# Side-chain swaps in a minibinder against a Rap1a domain protein

The target was a Rap1a immunity protein domain-containing protein from Gammaproteobacteria.

Target sequence: MKVSKVILIVGMFFLFTNQVNALSVSNYKKLKKDDFSILKTHVNGVGQGIGWGNTLVENRLKQKLYCSPQKIALNAGNFITIIDTEIESGNWENTDPIELILIIGLEKTFPCE

Starting minibinder: QSYRDLNFNSEKDREAYVYLSEKLEAEGATEADLEILFEILVSAKDEEVRAAVYRLLEKGYEQQ

Modelled complex:
């Protein structure tokens, strides 16, 4: 009995330490309502990372995932607008990751060619 | 072709574009103005509208 109480406590601890590595549509909507500053920080980090990935792929492979203009500096508000527009299309589930949604939205907003 | 003839998604978007085009020329665009133009750009279904809004948005950023 004492050993099983320790196992239960350790098990509860592991449940609290599990991290979601992507932000679902449902959690995105919740953060947008409840903790907008946290959402902006997360979305900006993701968007800028995707942007640097796009630049690196262009330099190495001479191809881009999307073709945004040099003069438009994308920010968190821009990324949120793109995510919101893509979610409104109705093609996404509440469990889908907004990071993928952002990539798809960038490709649609800034098609190459 | 005049932007009055462009196929905006709504009359609200057309009115915003025309107003911000005139404002940008007269005094420049604010960050809020650029955000409005960006929303029109992302949602626009017509390619000519997207091109026109893109150029206006680009000009607005150059003035920052």
């Amino acid at each position: 009995m004492k050993v099983s109480k320790v196992i239960l406590i350790v098990g509860m601890f592991f449940l609290f330490t599990n991290q979601v590595n992507a932000l679902s549509v449902s959690n995105y909507k919740k953060l947008k309502k409840d903790d907008f500053s946290i959402l902006k920080t997360h979305v900006n980090g993701v968007g800028q990372g995707i942007g640097w990935g796009n630049t690196l792929v262009e330099n190495r492979l001479k191809q881009k995932l999307y073709c945004s203009p040099q003069k438009i500096a994308l920010n968190a508000g821009n990324f949120i607008t793109i995510i919101d527009t893509e979610i409104e299309s109705g093609n996404w589930e509440n469990t889908d990751p907004i990071e993928l949604i952002l990539i798809i939205g960038l490709e649609k907003t800034f098609p190459c060619e | 072709q005049s932007y009055r003839d462009l196929n905006f998604n709504s009359e609200k978007d057309r009115e915003a574009y025309v107003y911000l085009s005139e404002k940008l020329e007269a005094e420049g665009a604010t960050e809020a103005d650029l955000e409005i133009l960006f929303e029109i750009l992302v949602s626009a279904k017509d390619e000519e509208v997207r091109a026109a809004v893109y150029r206006l948005l680009e000009k607005g950023y150059e003035q920052q």

All structures and binding effects described here were computed rather than measured, so read them as predictions.

## Where helices 2 and 3 meet the target

The first design, L41W+E58M, was predicted to weaken binding. Binder Leu41 on helix 2 had only grazed target Phe110, while Glu58 on helix 3 had rested against target Lys71. The variant could not be placed reliably on the target. Added bulk or the loss of an acid beside a lysine may have been responsible, and the starting sequence remained the incumbent, the best design so far.

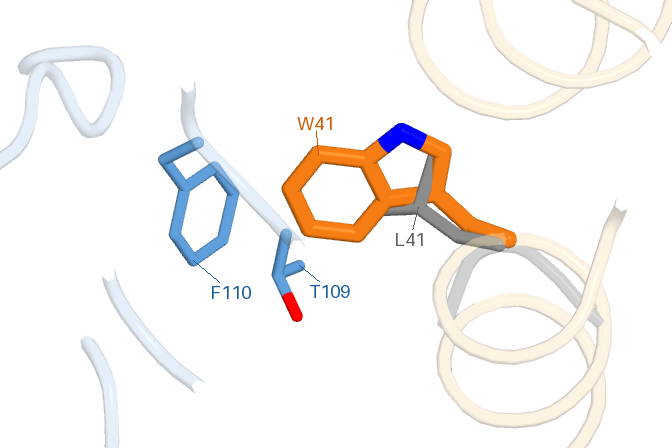
L41W overlaid on the earlier pose near target Thr109 and Phe110, with the old side chain gray, the new one orange and target residues blue. The close-ups each come from a single predicted structure, whose polar contacts are dashed; the text goes by what most predictions agree on, which may be fewer bonds.

With Y54W+Y61D, the modelled interaction also got weaker. Binder Tyr54 had covered target Pro69 and Ile72, and Tyr61 had shared Ile72. No dependable pose emerged. Enlarging one ring and replacing the other with a charge could each have disturbed this nonpolar patch.

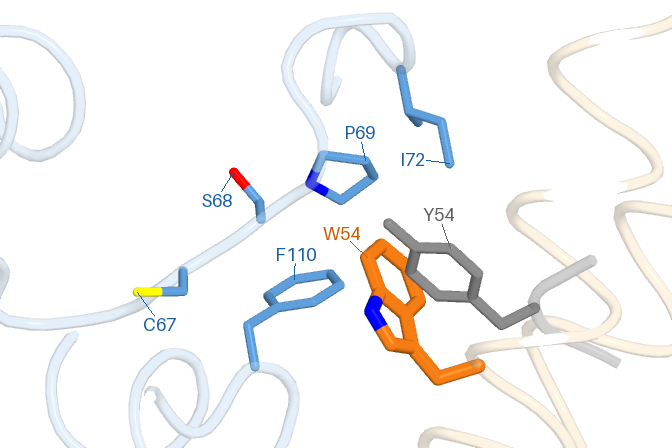
Y54W beside target Pro69, Ile72 and Phe110.

V42M alone was predicted to impair binding. Binder Val42 had nestled among Thr81, Ile82 and Thr85 on a target helix, and methionine left the pose uncertain. Both side chains are hydrophobic, which suggested that valine's compact shape mattered.

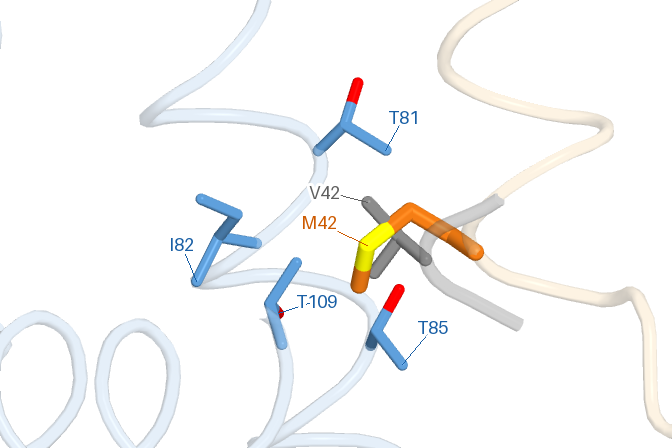
V42M among target Thr81, Ile82, Thr85 and Thr109.

R50K+Y54L+L57A was predicted to strengthen binding greatly and became the incumbent. Binder Lys50 brushed target Lys108 and Thr109, where arginine had made no lasting contact. Leu54 kept target Pro69 but gave up Ile72, which Ala57 now scarcely reached. Meanwhile, binder Glu58 gained packing against Pro69 and Ile72, and Tyr61 formed a hydrogen bond to target Asn78. Smaller side chains may have let helix 3 settle differently, though no swap could be credited alone.

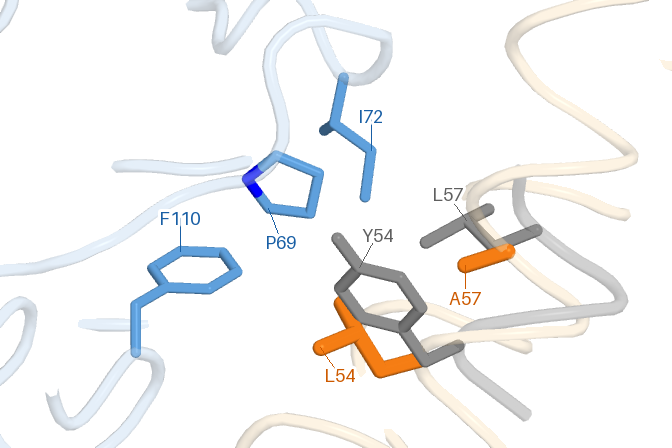
Y54L and L57A with target Pro69, Ile72 and Phe110.

## The central contacts and the scaffold behind them

F38W made the modelled interaction much weaker. Binder Phe38 had sat among target Leu74, Asn78, Thr81, Ile82 and Phe110. Tryptophan yielded no credible pose, probably because its larger double ring did not fit that space.

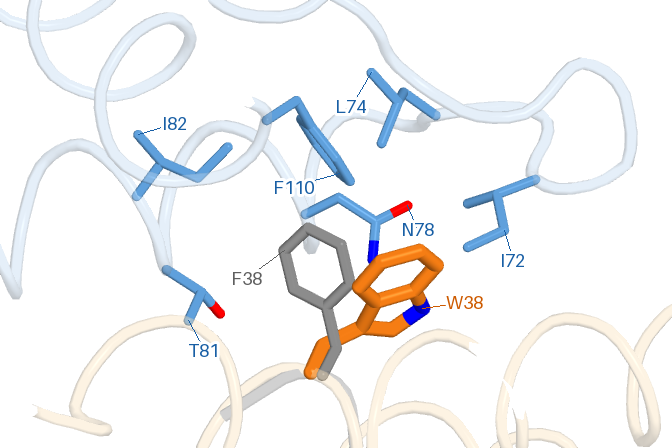
F38W overlaid on the earlier pose amid target Leu74, Asn78, Thr81, Ile82 and Phe110.

Y19R left predicted binding essentially unchanged and was not kept. Neither tyrosine nor arginine at this position on binder helix 1 touched the target consistently, which would explain why so large a chemical change mattered so little.

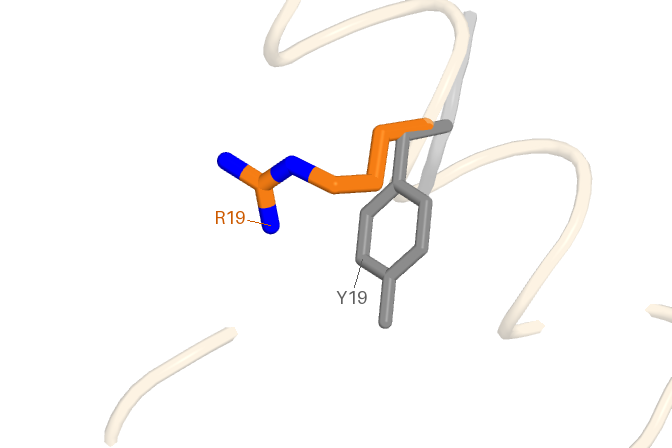
Y19R, with no target residue near enough to draw.

S10T likewise made no appreciable difference to the modelled interaction. This binder loop residue had no stable target partner with or without the extra methyl group, and the incumbent stayed.

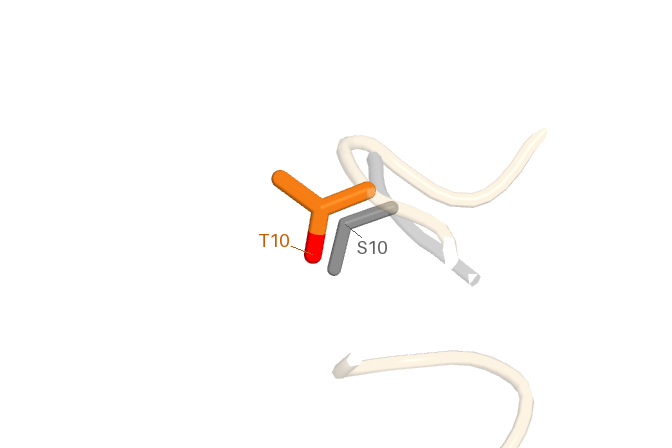
S10T, with no target residue within drawing range.

L41R+L54P+E62Y was predicted to impair binding severely. In the incumbent, Leu41 lay against target Thr109 and Phe110, Leu54 met target Pro69, and Glu62 formed a salt bridge with target Lys71. The new contacts could not be established. A charge beside Phe110 and a proline in the middle of helix 3 were both plausible causes.

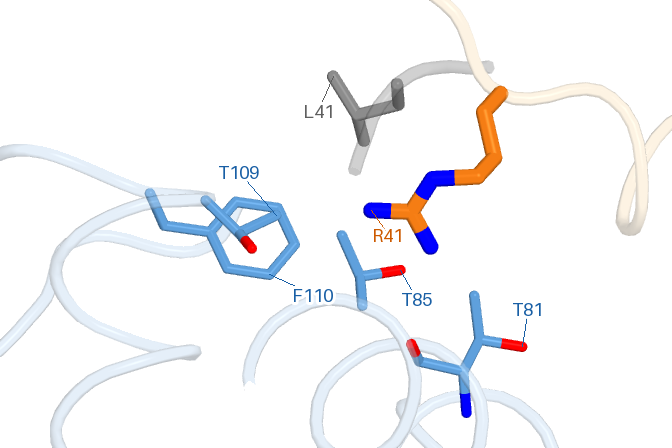
L41R overlaid on the earlier pose near target Thr81, Thr85, Thr109 and Phe110.

Under V42N+L54F+E62F, the modelled interaction again got far weaker, and no reliable pose was found. The swaps put a polar amide where binder Val42 had met target Thr81, Ile82 and Thr85, returned a ring to the position facing target Pro69, and removed the acid paired with target Lys71. Their effects could not be separated.

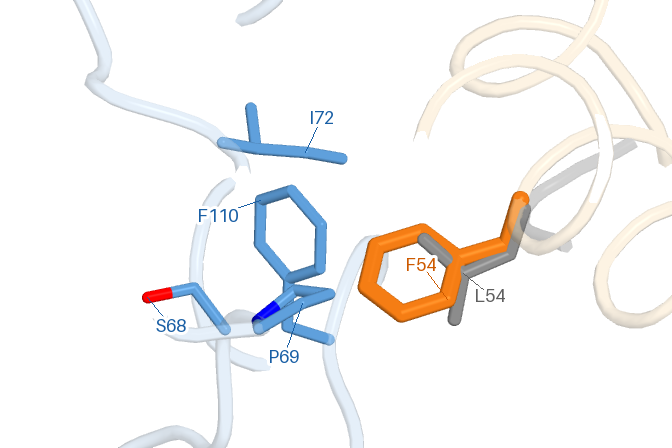
L54F overlaid on the earlier pose beside target Pro69, Ile72 and Phe110.

## Polar contacts around target Thr81, Asn78 and Lys71

E39K+K59E was predicted to improve binding, and both swaps were carried forward. Binder Lys39 leaned on target Thr81 just as glutamate had, while position 59 had no regular target contact before or after. Elsewhere, binder Glu58 gained packing against target Lys71, and Leu41 lost it with target Thr109. These shifts did not clearly explain the gain, although the redistributed charge may have suited the target better.

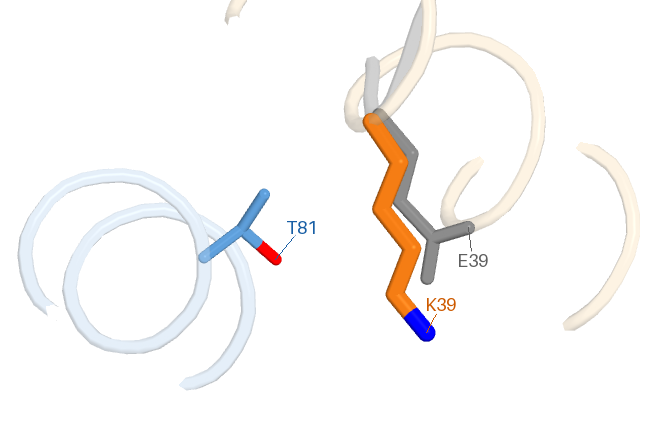
E39K next to target Thr81.

A57V+Y61F was predicted to weaken binding. Binder Val57 made fuller contact with target Ile72 than alanine had. Phe61 also held Ile72 but, lacking a hydroxyl, lost the hydrogen bond to target Asn78. Binder Leu41 regained target Thr109, and Glu58 slipped off target Lys71. The missing hydrogen bond was a reasonable suspect, but so was the renewed bulk at 57.

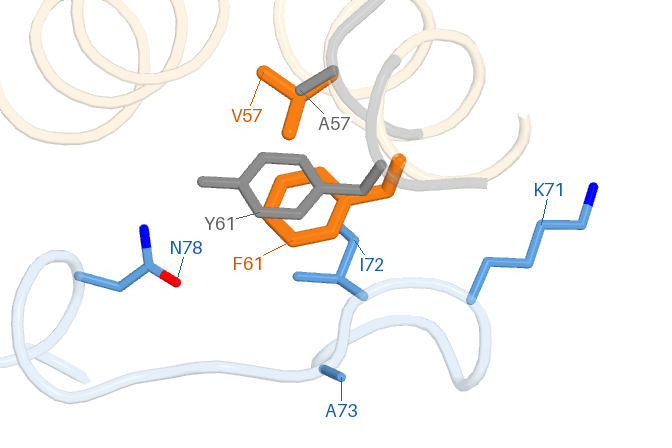
Y61F and A57V with target Lys71, Ile72, Ala73 and Asn78.

After E62A, predicted binding stayed about level, and the incumbent was retained. Alanine lost the salt bridge and only skimmed target Lys71, and binder Glu58 also stopped packing there. The ion pair apparently added little, as often happens when water competes for the charges.

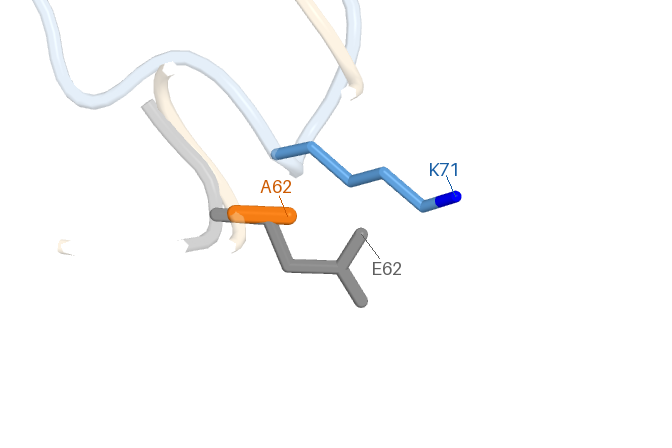
E62A beside target Lys71.

## The target helix and its neighbouring loop

For V42Q+L54A+E58L, the modelled interaction became much weaker. Binder Val42 had fitted against the target helix, Leu54 against target Pro69, and Glu58 along target Pro69, Lys71 and Ile72. The variant had no trustworthy pose. A longer, polar residue at 42 may have fitted poorly, but the other swaps could have contributed.

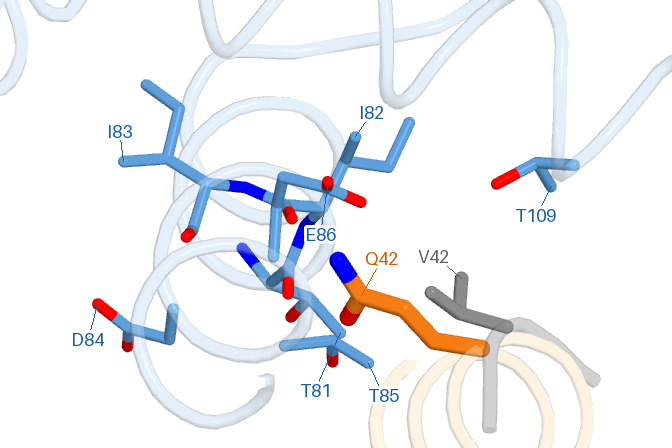
V42Q overlaid on the earlier pose near target Thr81, Ile82, Thr85 and Thr109.

F38Q was predicted to weaken binding sharply. It removed the binder ring lodged between target Leu74, Ile82, Phe110 and their neighbours, leaving the complex without a convincing arrangement. Taken with F38W, this suggested that the site needed both phenylalanine's nonpolar character and its size.

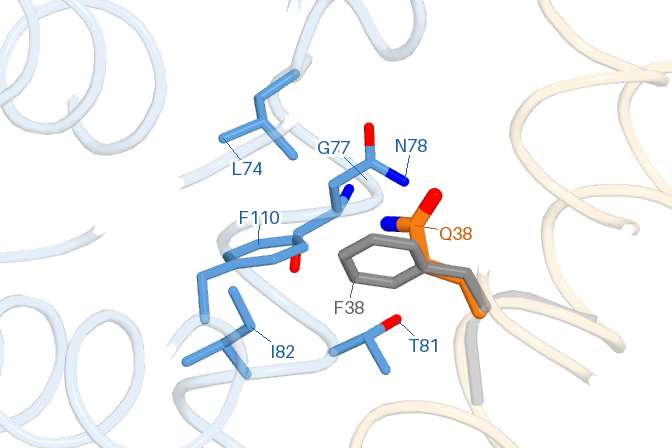
F38Q overlaid on the earlier pose among target Leu74, Asn78, Thr81, Ile82 and Phe110.

E58I+E62D was predicted to impair binding. Binder Ile58 still touched target Pro69, Lys71 and Ile72, and Asp62 preserved the salt bridge to Lys71. Binder Leu41 and Leu54 even gained packing against target Thr109 and Phe110, respectively. The contacts therefore did not account for the result.

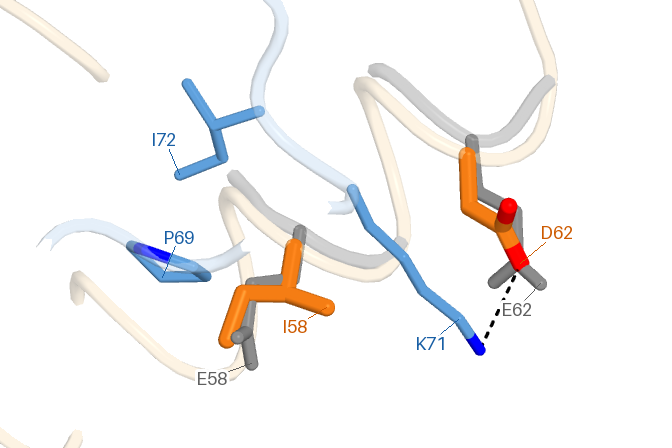
E58I and E62D with target Pro69, Lys71 and Ile72.

## The ends of helix 3 and the adjoining helix 2

With E47P, the modelled interaction got stronger, and this design became the incumbent. Neither residue at binder position 47 made steady contact with the target. Farther along, however, binder Glu58 formed hydrogen bonds to the backbone of target Gln70 and Lys71. Binder Leu41 recovered target Thr109, while Leu54 and Glu58 stopped packing against target Pro69. Proline often suits the start of a helix, and here it may have adjusted how helix 3 lay.

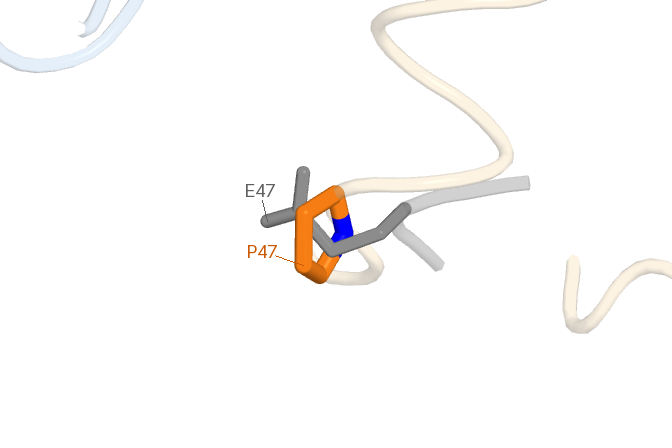
E47P, with no target residue close enough to show.

Y61L+E62R was predicted to impair binding heavily, and its pose was unresolved. Leucine could not reproduce the ring of binder Tyr61 against target Ile72 or its hydrogen bond to target Asn78. Arginine put a positive charge where Glu62 had paired with target Lys71. Since E62A had been tolerated, losing the tyrosine or introducing repulsion seemed a likelier cause than losing the salt bridge.

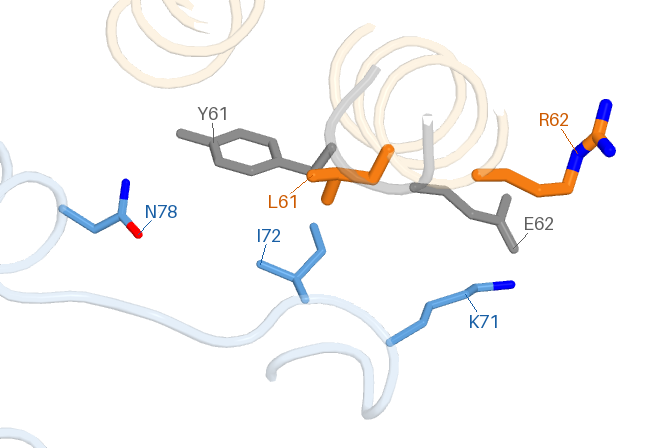
Y61L and E62R near target Lys71, Ile72 and Asn78.

V42L+K50V left the modelled interaction far weaker. Binder Val42 had packed against target Thr81, Ile82 and Thr85, whereas Lys50 had only brushed target Lys108 and Thr109. The variant could not be positioned with confidence. Crowding by leucine would be consistent with V42M, although K50V could not be ruled out.

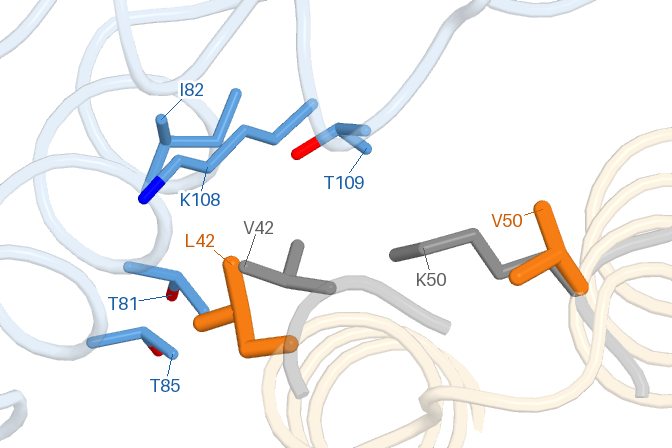
V42L and K50V overlaid on the earlier pose with target Thr81, Ile82, Thr85, Lys108 and Thr109.

## The whole interface

The best design overall carried E39K+E47P+R50K+Y54L+L57A+K59E. It was predicted to bind far more strongly than the start, with a confidently modelled interface.

Final minibinder: QSYRDLNFNSEKDREAYVYLSEKLEAEGATEADLEILFKILVSAKDPEVKAAVLRLAEEGYEQQ

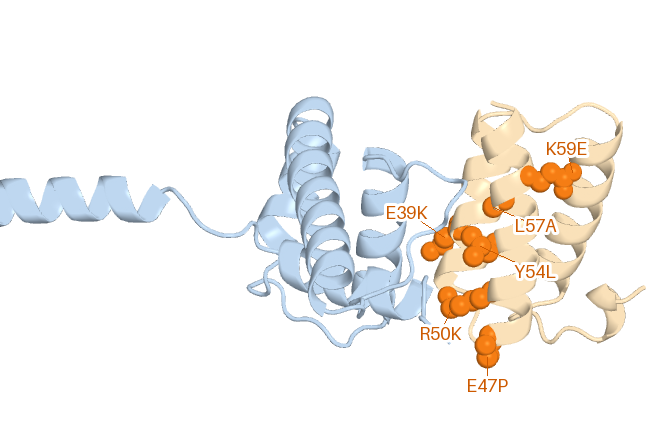
The final complex, with the target pale blue, the binder pale orange and side chains that differ from the start as orange spheres.

On binder helix 2, the predictions favored phenylalanine at 38, seated among target Leu74, Ile82 and Phe110, and compact valine at 42 against the target helix. Leucine at 41 and lysine at 39 were supported only by combined swaps. In the final model, Leu41 met target Thr109 and Phe110, and Lys39 made a hydrogen bond to target Thr85 and a salt bridge with target Glu88.

On helix 3, they favored proline at 47 and, as a group, the smaller Lys50, Leu54 and Ala57. Glu58 bonded to the backbone of the target loop, and Tyr61 spanned target Ile72 and Asn78, though neither was swapped alone. The salt bridge from Glu62 appeared dispensable.

The predictions argued most directly against a larger or polar side chain at binder position 38 and a longer one at 42. More tentatively, they disfavored tryptophan or arginine at 41, rings or proline at 54, nonpolar replacements for Glu58, and giving up Tyr61.